# Substitutions in a minibinder against an ABM domain-containing protein

Target, an ABM domain-containing protein: MKAKVAVFGSLRFPPDNTEKVLPHLNALVRSTHENDGCIAYDVAEDPFDKGLIRFSELWPNRESLNDHLSAPHIKPWREQAKKYGLSERVFNSCDLLSDSVAV

Starting 90-residue minibinder: SVKKLTPEEIEALKIQANTIGEMDIELYKIFMVYNNLYEEAVENGDKKKAAEYKAILDELNVMIDALESMVGAIEKILKQQIVYVYALIH

A model of the two together, with the target as the first chain:
Amino acid sequence: MKAKVAVFGSLRFPPDNTEKVLPHLNALVRSTHENDGCIAYDVAEDPFDKGLIRFSELWPNRESLNDHLSAPHIKPWREQAKKYGLSERVFNSCDLLSDSVAV
Amino acid sequence: SVKKLTPEEIEALKIQANTIGEMDIELYKIFMVYNNLYEEAVENGDKKKAAEYKAILDELNVMIDALESMVGAIEKILKQQIVYVYALIH
Repeated sequence: MKAKVAVFGSLRFPPDNTEKVLPHLNALVRSTHENDGCIAYDVAEDPFDKGLIRFSELWPNRESLNDHLSAPHIKPWREQAKKYGLSERVFNSCDLLSDSVAV
Repeated sequence: SVKKLTPEEIEALKIQANTIGEMDIELYKIFMVYNNLYEEAVENGDKKKAAEYKAILDELNVMIDALESMVGAIEKILKQQIVYVYALIH
């Protein structure tokens, strides 16, 4: 399936909470791959900004991305994000006009 | 049947969803403050304070759930117009 949407963004947590939130982020990543039809869904700590969690995603269409954000399997993740102090959410998406090209 | 919305109505719904999404994240910050106080009260064996903080956390969860439901409803309307908004957290 070809990607038509790219997403890149970040969530911010207190630096002291990042290790506690990572298992829940891993569960979100697995559940997203299992249920939502993403082509890529990559989550990592920023190596230079403690507390910043970066997201890089590829989706087959905007409908799939939209349905992911309303999916019931995300609610357990949002409960943990609440508990561990999510304070910033910055996300951008782009429509892809052509297939990706390796560089 | 799906009613076609005007560009002005679509823009107003986008603004509303984004505004509610920002309120949602502000409530998450408040939730963390009271959750930390709750956990401290439990650790200290202060059952009265723990119950008071738990009551506040329960009220905050009701408010957050309502805001997220409102965003979801707006997003559903906009999806029927082939318009996508991303106001909820990942």

Everything said here about structure and binding was drawn from computational predictions, not measurements.

The binder's first helix lay across target residues A81 to R89, where a helix runs through a loop into a strand, and also reached P14. Its second helix met target E63, D67 and K82. Its C-terminal loop covered the target helix containing R62, L65, N66 and L69 and formed backbone hydrogen bonds with target W77, R78 and R89.

Each mutant was compared with the parent sequence, meaning the best design up to that point.

## M32I, I64M and E75F

M32I, I64M and E75F together gave a predicted loss and were not kept. In the parent, M32 had rested on target P14, Y84 and G85, I64 had met target K82, and E75 had grazed target N66. The mutant could not be placed reliably, so the cause remained open.

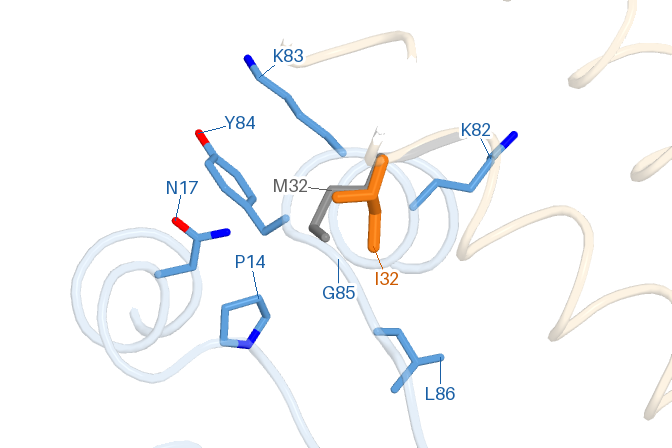
M32I overlaid on the parent's pose near target P14, Y84 and G85, with the old side chain gray, the new one orange and target residues blue. Here and below, any dashes link polar atoms that lie close in one sampled model; a bond that most other predictions lack is treated as absent in the text.

## I25L and E75S

Combining I25L with E75S produced a predicted gain, and both were carried forward. In the first helix, L25 kept isoleucine's contacts with target L86 and S87 and added E88 and R89, perhaps because leucine branches farther from the backbone. In the second, S75 formed a hydrogen bond with target N66. Either substitution could have been responsible.

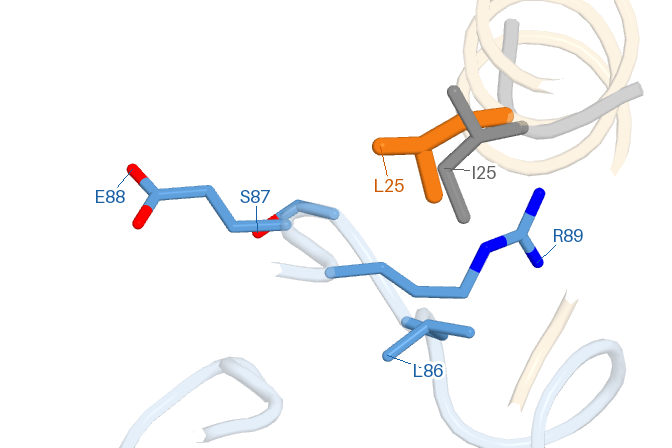
I25L beside target L86, S87, E88 and R89.

## Q16I, F31Y and I89P

The mutant carrying Q16I, F31Y and I89P showed a predicted gain and became the parent sequence. Y31 extended phenylalanine's contact with target K82 to K83; aromatic rings can lie along the hydrocarbon stems of lysines. In the binder's loop, P89 kept a backbone hydrogen bond to target R78 while its packing shifted from that residue to L86 and R89. Position 16 made no lasting contact. The individual contributions were not separable.

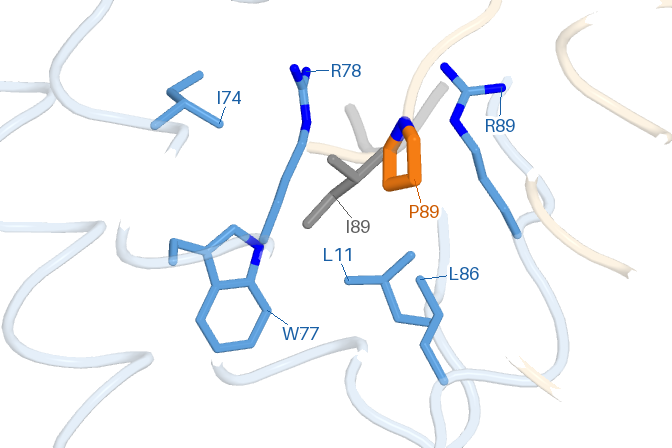
I89P among target R78, L86 and R89.

## E39D and I64L

E39D with I64L caused a large predicted loss, and the pair was discarded. E39 and I64 had only brushed target K83 and K82, respectively, yet the mutant had no dependable binding pose. Those marginal contacts did not explain the result.

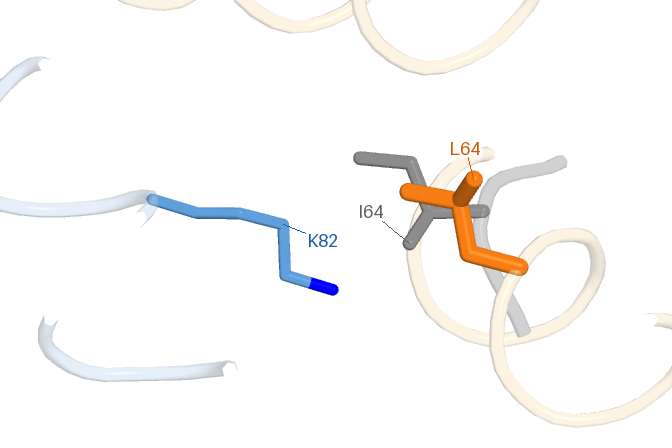
I64L next to target K82.

## L25Y

L25Y alone led to a large predicted loss, so leucine stayed. L25 had fitted against target L86, S87 and E88, whereas the mutant could not be positioned with confidence. The tyrosine ring was probably too bulky for a site that accommodated isoleucine and leucine.

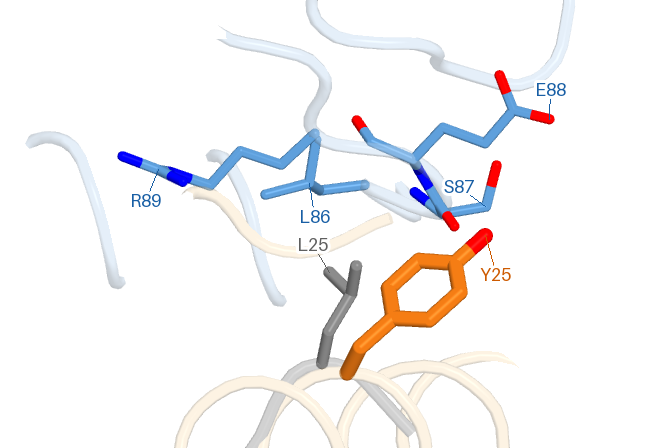
L25Y overlaid on the parent's pose beside target L86 to R89.

## D65H, Y86M and P89E

Introducing D65H, Y86M and P89E brought a large predicted loss, and none was retained. No reliable complex emerged. Any relief of repulsion between D65 and target E79 was presumably outweighed. Binder Y86 had covered target L65, N66 and L69 and hydrogen-bonded to the R62 backbone, a combination methionine is ill-equipped to supply, while P89 had touched target L86 and R89.

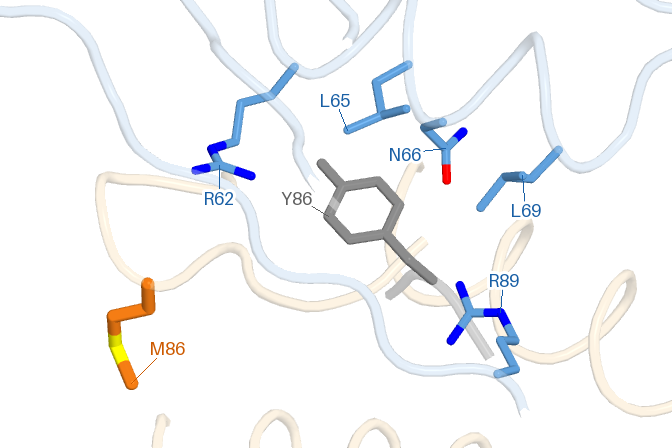
Y86M overlaid on the parent's pose near target R62, L65, N66 and L69.

## E68Q, Y84H and Y86W

For E68Q, Y84H and Y86W, the result was a large predicted loss, leaving the parent unchanged. E68 had only skimmed target R78, but the binder's two tyrosines had lined the target helix from R62 to L69. Changing their ring shapes may have spoiled that fit, although the mutant's pose was too uncertain to tell.

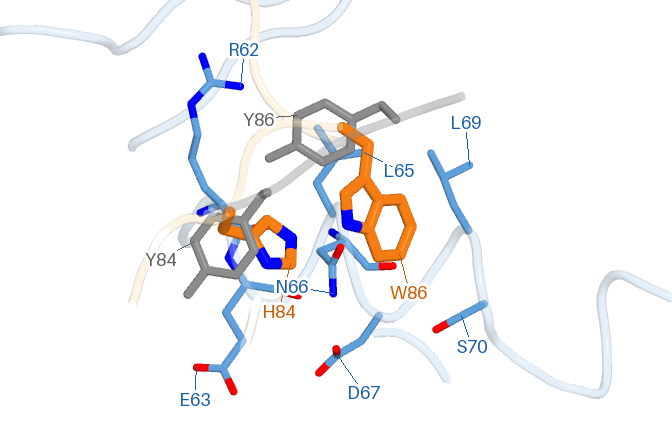
Y86W and Y84H overlaid on the parent's pose along target R62, E63, N66 and L69.

## M32Y

M32Y yielded a predicted gain and was adopted. Methionine had contacted target P14 and G85. Tyrosine kept both, added target K83 and Y84, and hydrogen-bonded to N17. A broad ring with a polar tip appeared to suit this patch, and as the sole substitution it could be credited with the gain.

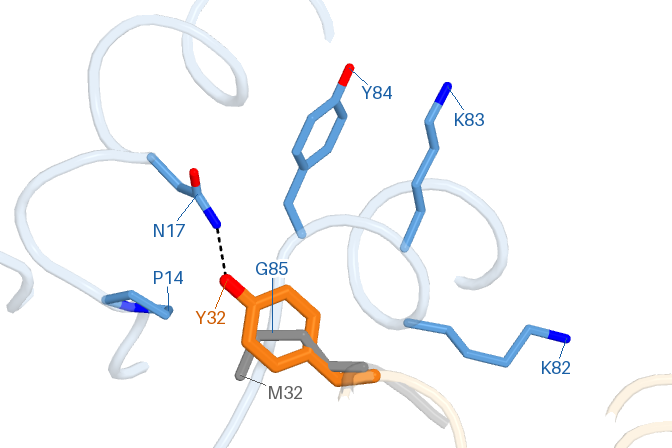
M32Y among target P14, N17, K83, Y84 and G85.

## Y31Q and Y86G

Pairing Y31Q with Y86G resulted in a predicted loss, and both tyrosines stayed. Q31 scarcely reached target K82, against which the ring had rested. G86 kept only a trace of contact with target L69 and gave up R62, L65 and N66. Reduced packing at one or both sites was the likely cause.

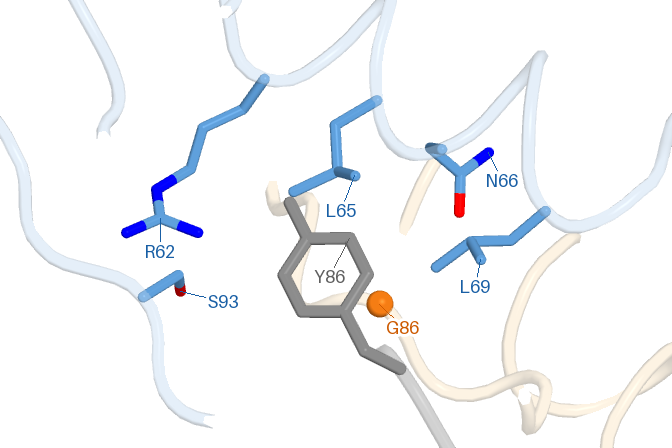
Y86G facing target R62, L65, N66 and L69.

## Y28Q, Y32S and E39Y

The Y28Q, Y32S and E39Y mutant suffered a large predicted loss and was set aside. Its placement was unresolved. Y28 had lain on target K82 and L86, and Y32 on the adjoining patch, so removing these rings plausibly mattered more than replacing the peripheral E39.

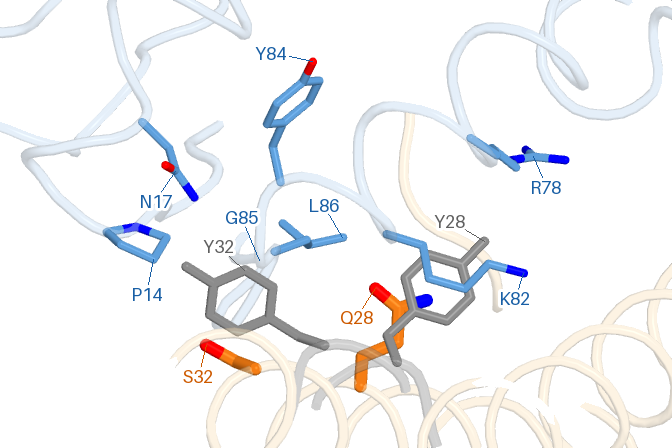
Y32S and Y28Q near target P14, N17, K82 and L86.

## Y28F and Y32R

Y28F and Y32R gave a large predicted loss and were dropped. F28 preserved the packing on target K82 and L86. R32 still met target P14 and G85 but lost K83, Y84 and the N17 hydrogen bond. This pointed to position 32, without excluding a role for the Y28 hydroxyl.

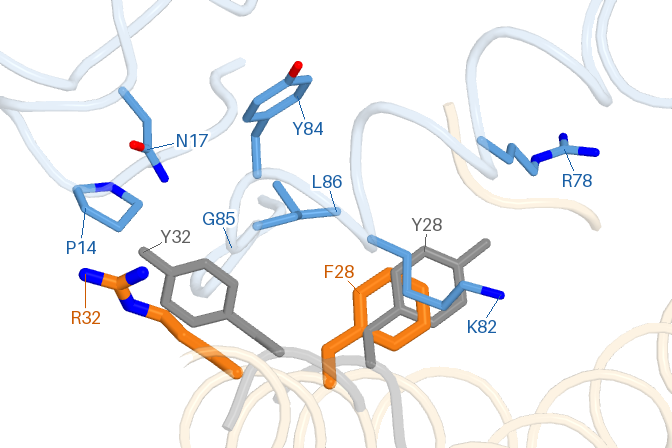
Y32R and Y28F near target P14, N17, K82, G85 and L86.

## I16Q and P89I

The reversions I16Q and P89I produced a predicted gain and entered the parent sequence. By this stage, proline touched only target R89. Isoleucine kept that contact and restored both the packing on target L86 and the backbone hydrogen bond to R78, while position 16 again had no stable partner. The result suggested that F31Y had driven the gain in the earlier triple mutant.

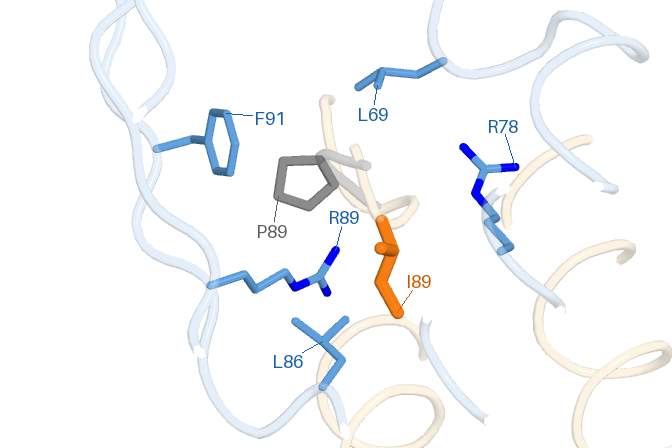
P89I among target R78, L86 and R89.

## I89R

With I89R there was a predicted loss, and isoleucine was retained. Arginine preserved the backbone hydrogen bond to target R78 but gave up L86 and placed a positive charge beside target R89. Repulsion and poorer hydrophobic packing probably both contributed.

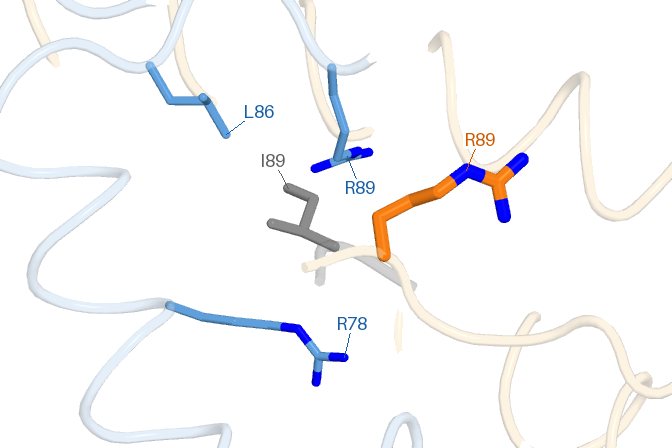
I89R beside target R78, L86 and R89.

## Y31L and E68A

Y31L plus E68A incurred a large predicted loss and went no further. Leucine still met target K82, and alanine gave up only a glancing contact with target R78, which hardly explained so large an effect. Indirect changes may have mattered: binder Y32 and L88 left target K83 and L69, respectively, and A87 lost its backbone hydrogen bond to target R89.

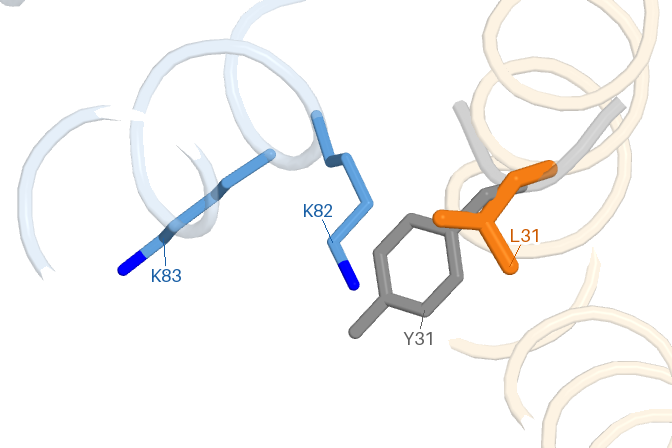
Y31L next to target K82 and K83.

## N35D and I89V

N35D and I89V led to a predicted loss, so neither was kept. D35 turned a faint contact with target K83 into a salt bridge. However, the shorter V89 lost isoleucine's hold on target R78, L86 and R89, and its neighbors L88 and H90 left target L69. A loosened binder loop seemed to outweigh the added charge pairing.

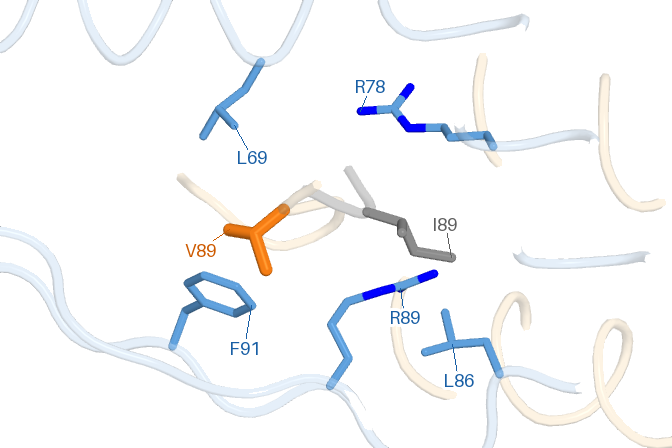
I89V near target L69, R78, L86 and R89.

## Y32E

Y32E caused a large predicted loss and was rejected. Of tyrosine's target partners, glutamate retained only G85, losing P14, K83, Y84 and the bond to N17. Despite nearby target lysines, a negative charge apparently could not replace the ring.

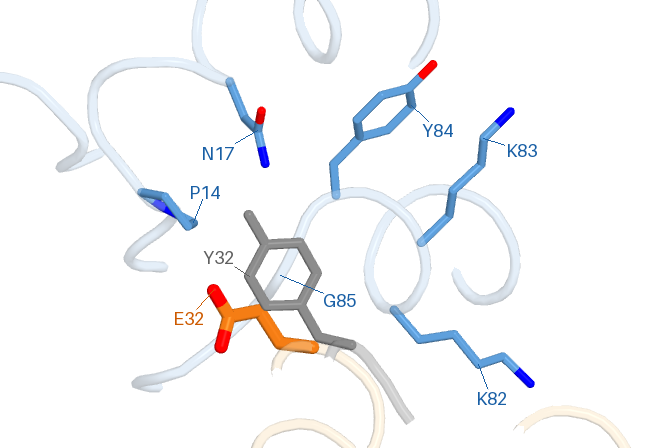
Y32E among target P14, N17, K83, Y84 and G85.

## Y32T and K79R

The Y32T and K79R mutant showed a large predicted loss and was not adopted. T32 hydrogen-bonded to the target backbone at K82 and G85 but packed only on G85. R79 kept lysine's salt bridge to target D67 and lost the one to E63. Either could have contributed, although the outcome matched every other replacement of Y32.

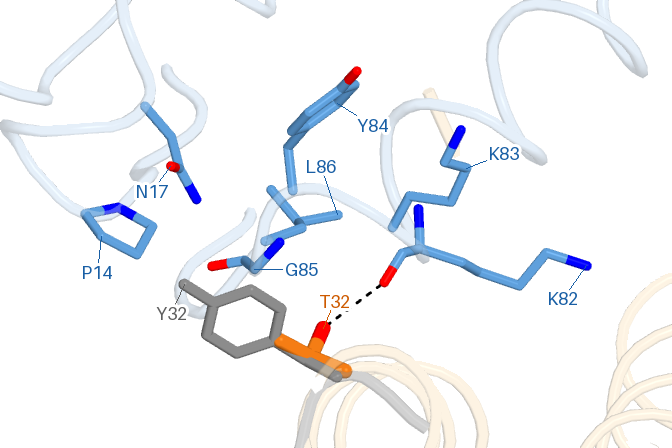
Y32T near target P14, N17, K82 and G85.

## The resulting design

Highest-ranked sequence: SVKKLTPEEIEALKIQANTIGEMDLELYKIYYVYNNLYEEAVENGDKKKAAEYKAILDELNVMIDALESMVGAISKILKQQIVYVYALIH

This design carried I25L, F31Y, M32Y and E75S. It showed a large predicted gain over the start, and its interface was modelled with confidence.

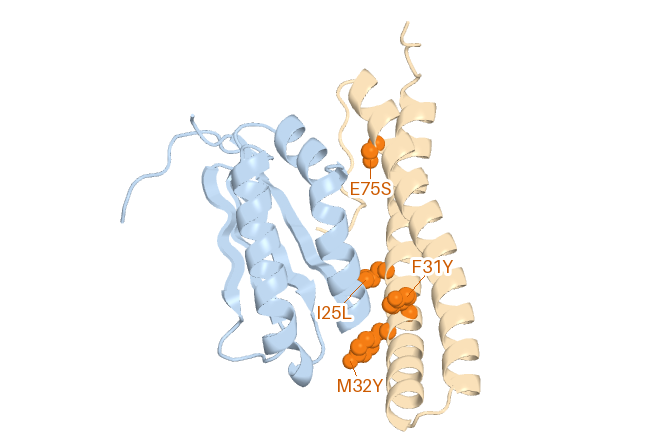
The final complex, with the target pale blue, the binder pale orange and side chains that differ from the start as orange spheres.

## What the target favored

On the binder's first helix, the predictions favored leucine at 25 against the target strand, aromatic rings at 28 and 31 beside target K82, and, most clearly, tyrosine at 32, spanning target P14, N17 and K83 to G85. In the binder's loop, they favored isoleucine at 89 against target L86 and R89, and tyrosines at 84 and 86 along the target helix. On the second helix, the best design kept K79 paired with target E63 and D67. Support for positions 28, 31, 79, 84 and 86 came only from combined substitutions.

The predictions argued against a bulky ring at binder position 25, small or charged side chains at 32, and a positive charge at 89. Mutants that added salt bridges or hydrogen bonds while giving up packing at 32 or 89 still showed predicted losses.